A proline ends the target chain, at the tip of a short tail that follows a helix. The target is the protein component of ribonuclease P from a member of the Patescibacteria group, and the binder was a nanobody, numbered here sequentially along its chain. All structures and binding effects described were computed, and none was measured.

Target sequence: MIPKDKRLISKKDFSRVFSKGRIFHGRGLSAKICRNSLEFSRFGLVISTKVSKKAVLRNKARRRLRSIVGRLLPSIKGNQDVAILARKEVLDMTFEQIETSTIHLLEKVGLLKSGDQP

Starting nanobody: QVQLQESGGGLVQAGGSLRLSCAASGYDFGLLIMGWYRQAPGKEREFVAAIRVSGRTNYADSVKGRFTISRDNAKNTVYLQMNSLKPEDTAVYYCAARINLLRPETYWGQGTQVTVSS

In the starting model, the nanobody's CDR3 lay across the target's helices, while its framework residues Tyr37 and Phe47 met the tail at Pro118 and Gln117, respectively. Mutations always refer to the binder, and each variant was made from, and compared with, the best design so far.

The first variant combined R98Y and L102I in CDR3. Arg98 had formed a salt bridge with the target's Asp116, and Leu102 had packed against its Arg71, Leu72, Glu99 and Ile103. Predicted recognition of the target was far poorer than in the starting design. No reliable complex emerged, perhaps because a charge pair was lost or the branched isoleucine fitted badly.

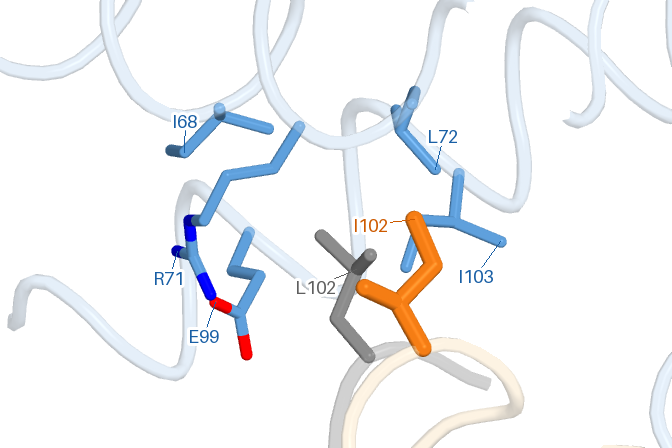
L102I laid onto the earlier pose near the target's Arg71, Leu72, Glu99 and Ile103, with the old side chain gray, the new one orange and target residues blue. Dashes in these pictures mark polar contacts in a single prediction; the text counts only contacts that most of the models share.

A96W and L102V changed the same leucine and a CDR3 alanine that grazed the target's Pro118. This variant was predicted to bind much less strongly. Its placement was uncertain; valine may be too short to span the leucine's patch, or tryptophan too bulky.

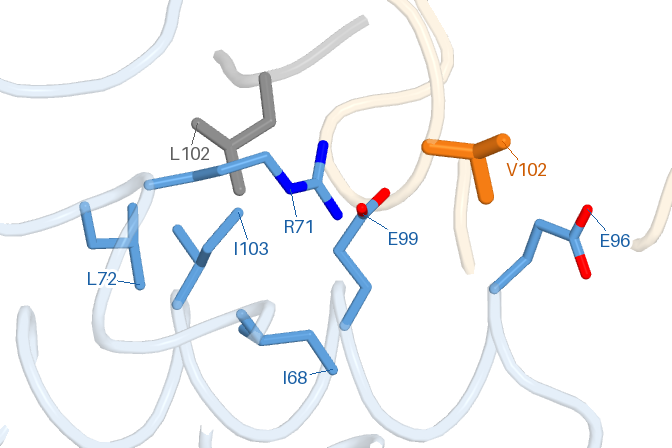
L102V laid onto the earlier pose near the target's Arg71, Leu72 and Ile103.

R98Q and N100H replaced the salt-bridging arginine and a CDR3 asparagine hydrogen-bonded to the target's Glu99 and Thr100. Introducing them greatly decreased predicted affinity. No dependable pose was found, and either polar anchor may have been missed.

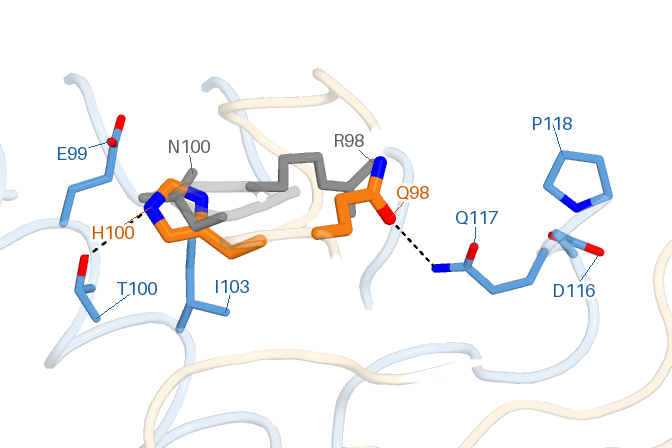
N100H and R98Q with the target's Glu99, Thr100 and Asp116.

G35V in CDR1 and I99Y in CDR3 altered residues that only brushed the target's Pro118 and Thr100, respectively. Modelled recognition was poorer. The complex was ill defined, which such faint original contacts did not explain.

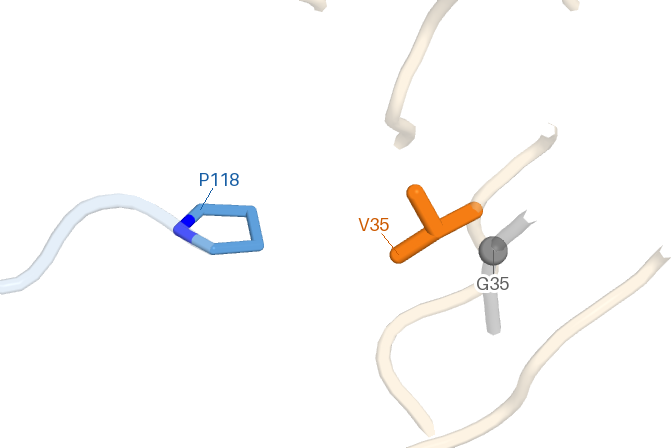
G35V beside the target's Pro118.

R98K and N100T returned to the residues bonded to the target's Asp116, Glu99 and Thr100. The variant was expected to bind far less strongly. It had no settled pose, so keeping a positive charge and a small polar group was apparently insufficient.

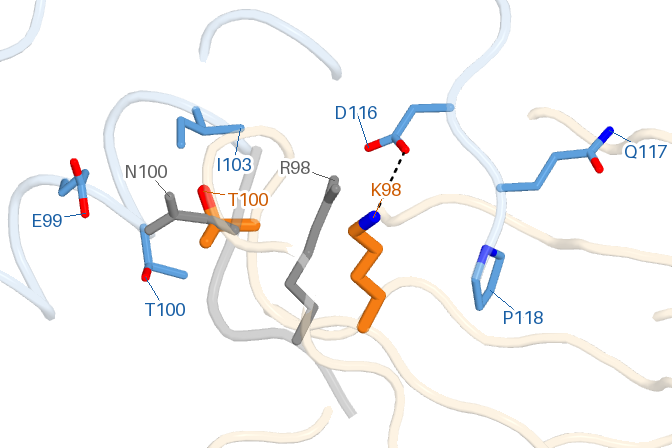
N100T and R98K with the target's Glu99, Thr100 and Asp116.

S54T changed a CDR2 serine at the fringe of the target's His104 and Glu107, and R103S a CDR3 arginine salt-bridged to its Glu96 and Glu99. Together they sharply decreased computed affinity. The binder could not be placed reliably, plausibly because serine cannot complement that acidic patch.

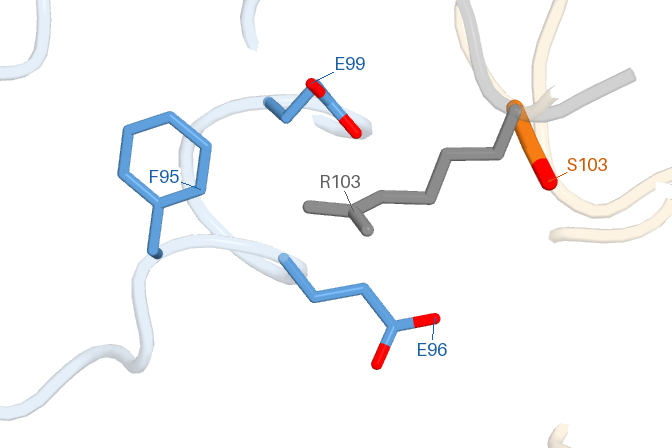
R103S near the target's Glu96 and Glu99.

A96P and L102V again changed the alanine near the target's Pro118 and the leucine against its Leu72 and Ile103. Predicted recognition was much poorer. The pose was once more unresolved; recurrence cast suspicion on the valine, although proline could also have distorted the loop's base.

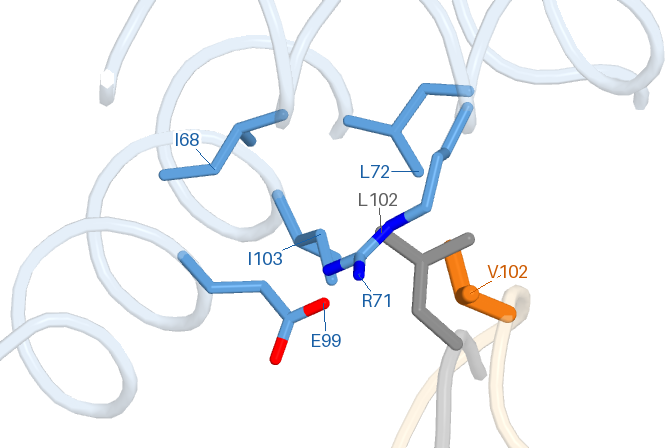
L102V near the target's Arg71, Leu72 and Ile103.

L31F replaced a CDR1 leucine resting on the target's Gln97 and Thr100, while I99M replaced the isoleucine skimming Thr100. The variant was predicted to bind less strongly. Phe31 kept only Thr100, Met99 found no lasting partner, and CDR3 packing on the target's Glu99 diminished, suggesting a looser fit.

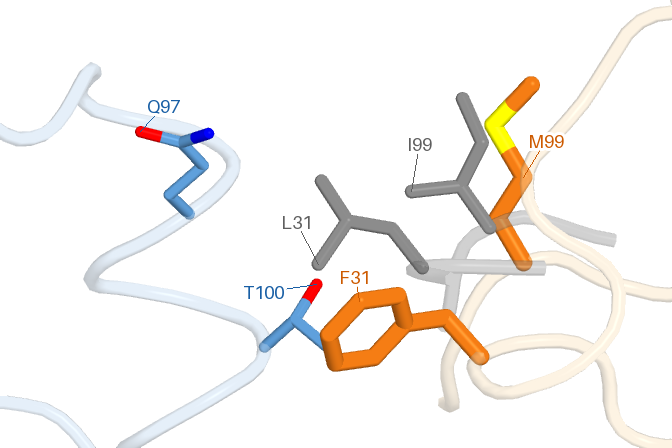
L31F and I99M with the target's Gln97 and Thr100.

G35M and L101V changed the glycine near the target's Pro118 and a CDR3 leucine touching its Leu72, Ile103 and Asp116. Introducing them lowered modelled affinity. Val101 reached only Ile103, Met35 made no stable contact, and the binder's Tyr37 released Pro118. Both the shorter side chain and the disturbed tail may have mattered.

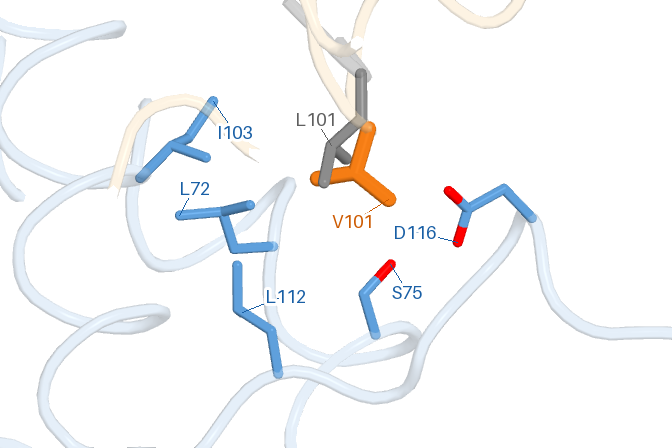
L101V with the target's Leu72, Ile103 and Asp116.

R52Y removed a CDR2 arginine paired with the target's Glu107 and the backbone of Asp116, and A97K replaced a CDR3 alanine grazing Pro118. Computed recognition was poorer. No trustworthy pose resulted, possibly because tyrosine cannot form the salt bridge.

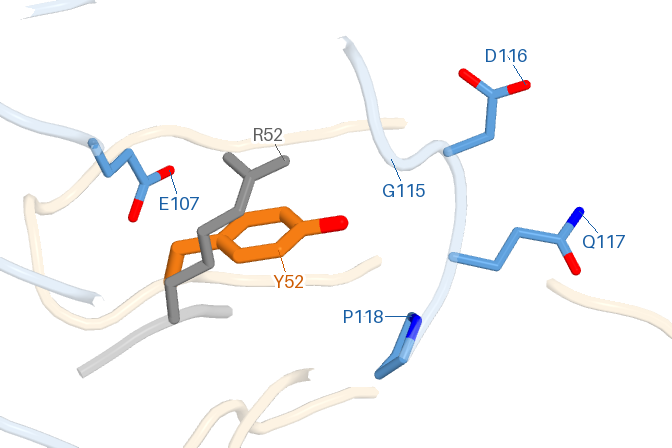
R52Y near the target's Glu107 and Asp116.

L32F in CDR1 and V53I in CDR2 enlarged residues that had no persistent contact with the target. The variant was predicted to bind much more strongly, and it became the best design so far. Phe32 packed against the target's Ile103, Glu107 and Leu112, and Ile53 against His104. CDR1 also rearranged its contacts: Leu31 let go, Tyr27 hydrogen-bonded to the target's Thr100, and Phe29 met its Arg27 and Gln97. The larger hydrophobic groups probably filled unused space, though their contributions could not be separated.

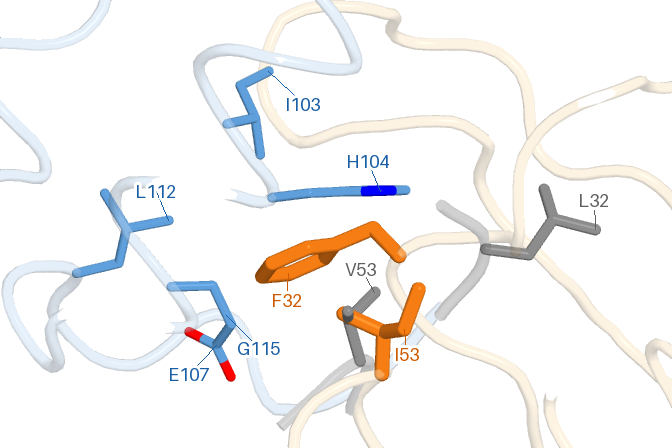
L32F and V53I with the target's Ile103, His104, Glu107 and Leu112, the old binder laid onto the new pose.

On this background, G30N changed a CDR1 glycine whose backbone hydrogen-bonded to the target's His104, and I99Y an isoleucine lightly touching its Glu96, Thr100 and His104. The pair greatly decreased predicted affinity. Asn30 lost the bond, Tyr99 remained peripheral, and the new contacts of the binder's Tyr27 and Phe29 disappeared. That arrangement of CDR1 may have required glycine's flexibility.

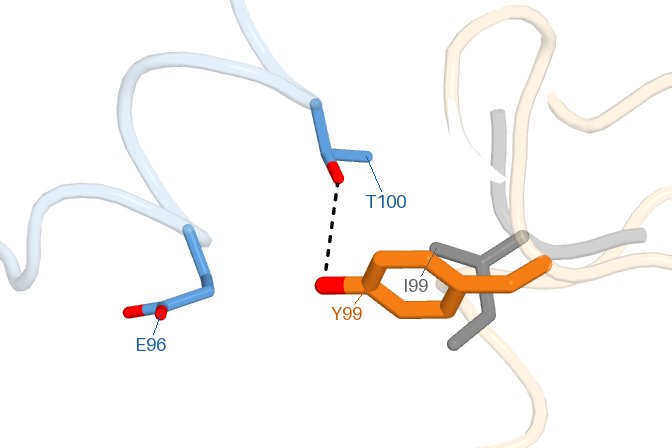
I99Y beside the target's Glu96 and Thr100.

D28E lengthened a CDR1 aspartate hydrogen-bonded to the target's Gln97, and S54Y replaced a serine now bonded to its Glu107. Predicted recognition improved over the best design so far, and both mutations were carried forward. Glu28 kept the hydrogen bond and added a salt bridge to the target's Arg27, while Tyr54 lay on His104, Glu107 and Lys108. Extra reach and broader helix coverage were both plausible causes.

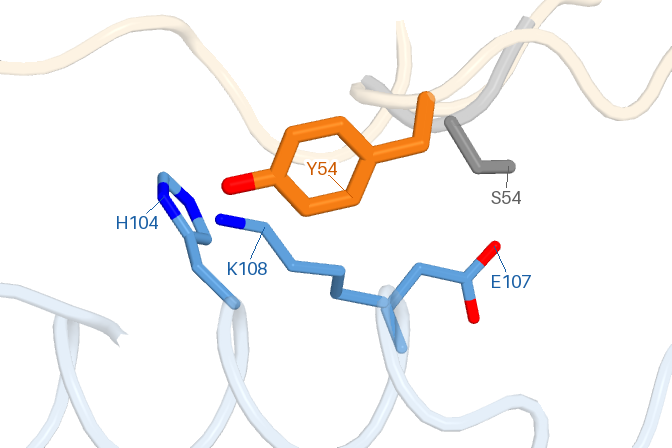
S54Y with the target's His104, Glu107 and Lys108.

I53V and L101G trimmed side chains that packed, respectively, on the target's His104 and Glu107 and on its Leu72 and Leu112. The variant was expected to bind far less strongly. It lacked a convincing pose, consistent with lost hydrophobic packing and a more mobile CDR3.

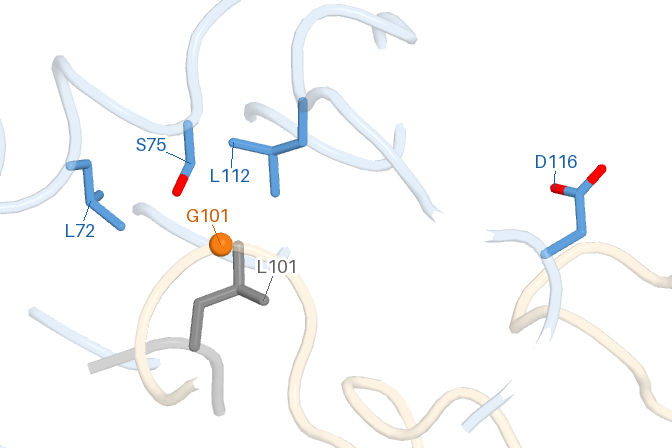
L101G near the target's Leu72 and Leu112.

R52Q neutralized the arginine now bridging the target's Glu107 and Asp116, and A97W enlarged the alanine near Pro118. Introducing them decreased computed affinity. Gln52 still touched Glu107 but formed no salt bridge, and Trp97 hardly engaged the target. As with tyrosine at position 52, the missing charge was a likely cause.

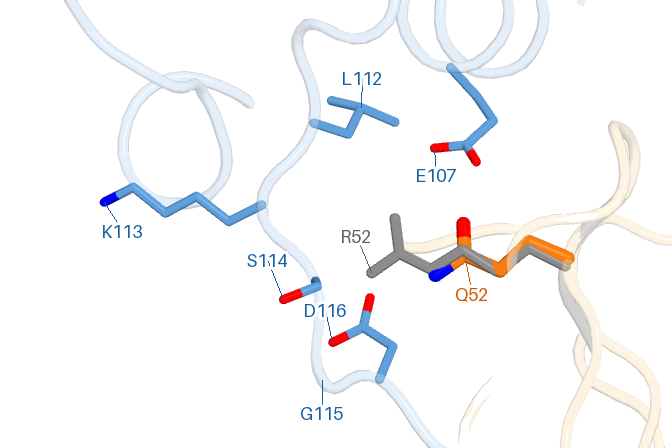
R52Q with the target's Glu107, Lys113 and Asp116.

L102F and R103G changed the leucine on the target's Arg71, Leu72, Glu99 and Ile103 and the arginine on its Glu96 and Glu99. Modelled recognition was poorer. Phe102 retained the leucine's partners, whereas Gly103 held none, pointing tentatively to the lost arginine, although the binder's Leu101 also slipped off the target's Leu72.

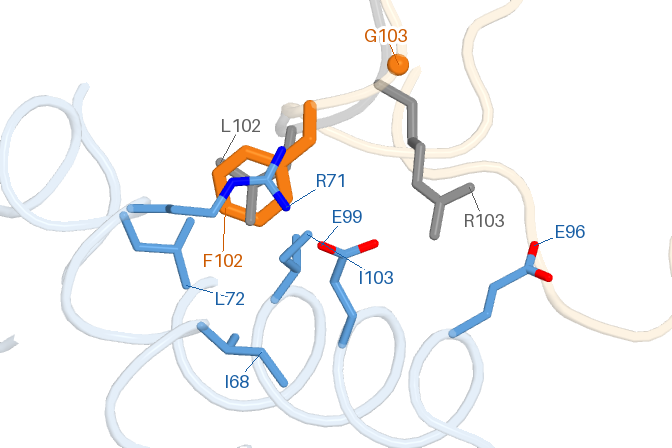
L102F and R103G with the target's Leu72, Glu96, Glu99 and Ile103.

A96Q and L102P replaced the alanine now packed on the target's Pro118 and the same helix-facing leucine. The variant was predicted to bind much less strongly. No clear pose was obtained; proline probably both shortened the contact and constrained the loop.

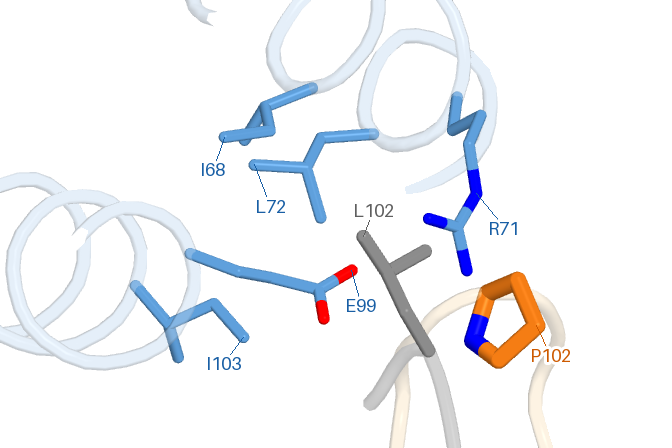
L102P near the target's Arg71, Leu72 and Ile103.

R56N changed a CDR2 arginine that paired with the target's Glu107 but lay near its like-charged Lys77, and A96M changed the alanine on Pro118. Introducing them left predicted affinity about unchanged, and they were not retained. Asn56 hydrogen-bonded to Glu107 and Met96 still packed on Pro118. Relief of repulsion may have offset the lost salt bridge.

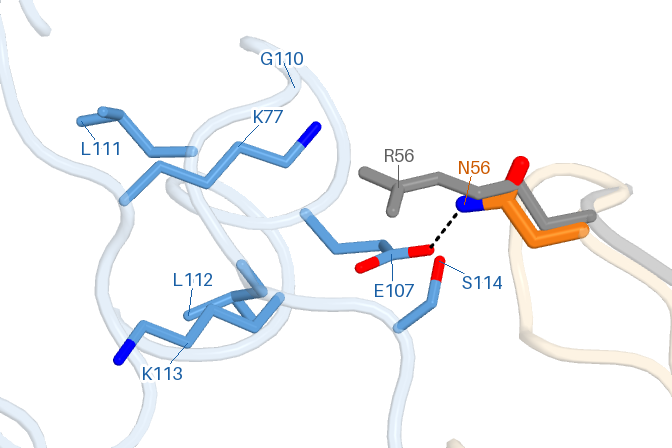
R56N with the target's Lys77, Glu107 and Leu112.

The best design overall carried D28E, L32F, V53I and S54Y. It was predicted to bind far more strongly than the starting nanobody, with a confidently modelled interface.

Final nanobody: QVQLQESGGGLVQAGGSLRLSCAASGYEFGLFIMGWYRQAPGKEREFVAAIRIYGRTNYADSVKGRFTISRDNAKNTVYLQMNSLKPEDTAVYYCAARINLLRPETYWGQGTQVTVSS

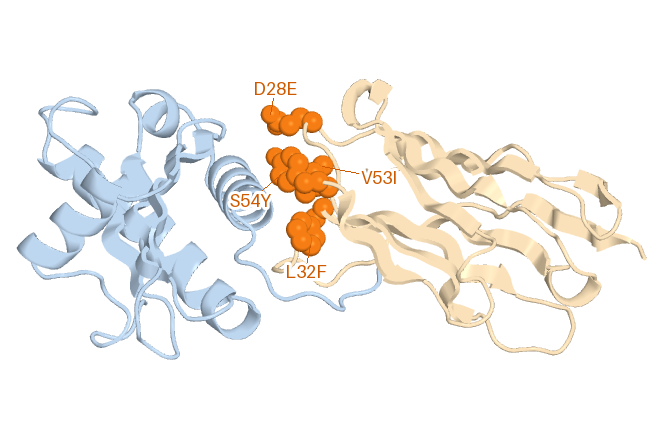
The final complex, with the target pale blue, the binder pale orange and side chains differing from the start as orange spheres.

Because mutations came in pairs, preferences at single positions remained inferences. The predictions favored hydrophobic coverage of the target's Leu72, Ile103 and Leu112 by the binder's Phe32, Leu101 and Leu102, with Ile53 and Tyr54 covering the helix around His104 and Glu107. They favored arginines at binder positions 52 and 103 opposite acidic residues, and glutamate at 28 opposite the target's Arg27. The binder's Gly30 and Asn100 supplied hydrogen bonds, while Tyr37, Phe47 and Arg98 held the tail. Binder positions 56 and 96 appeared to allow some latitude. The changes to avoid, on this evidence, were shorter or β-branched residues at 101 and 102, loss of charge at 52 or 103, replacement of Gly30, Arg98 or Asn100, and added bulk at 35, 97 or 99.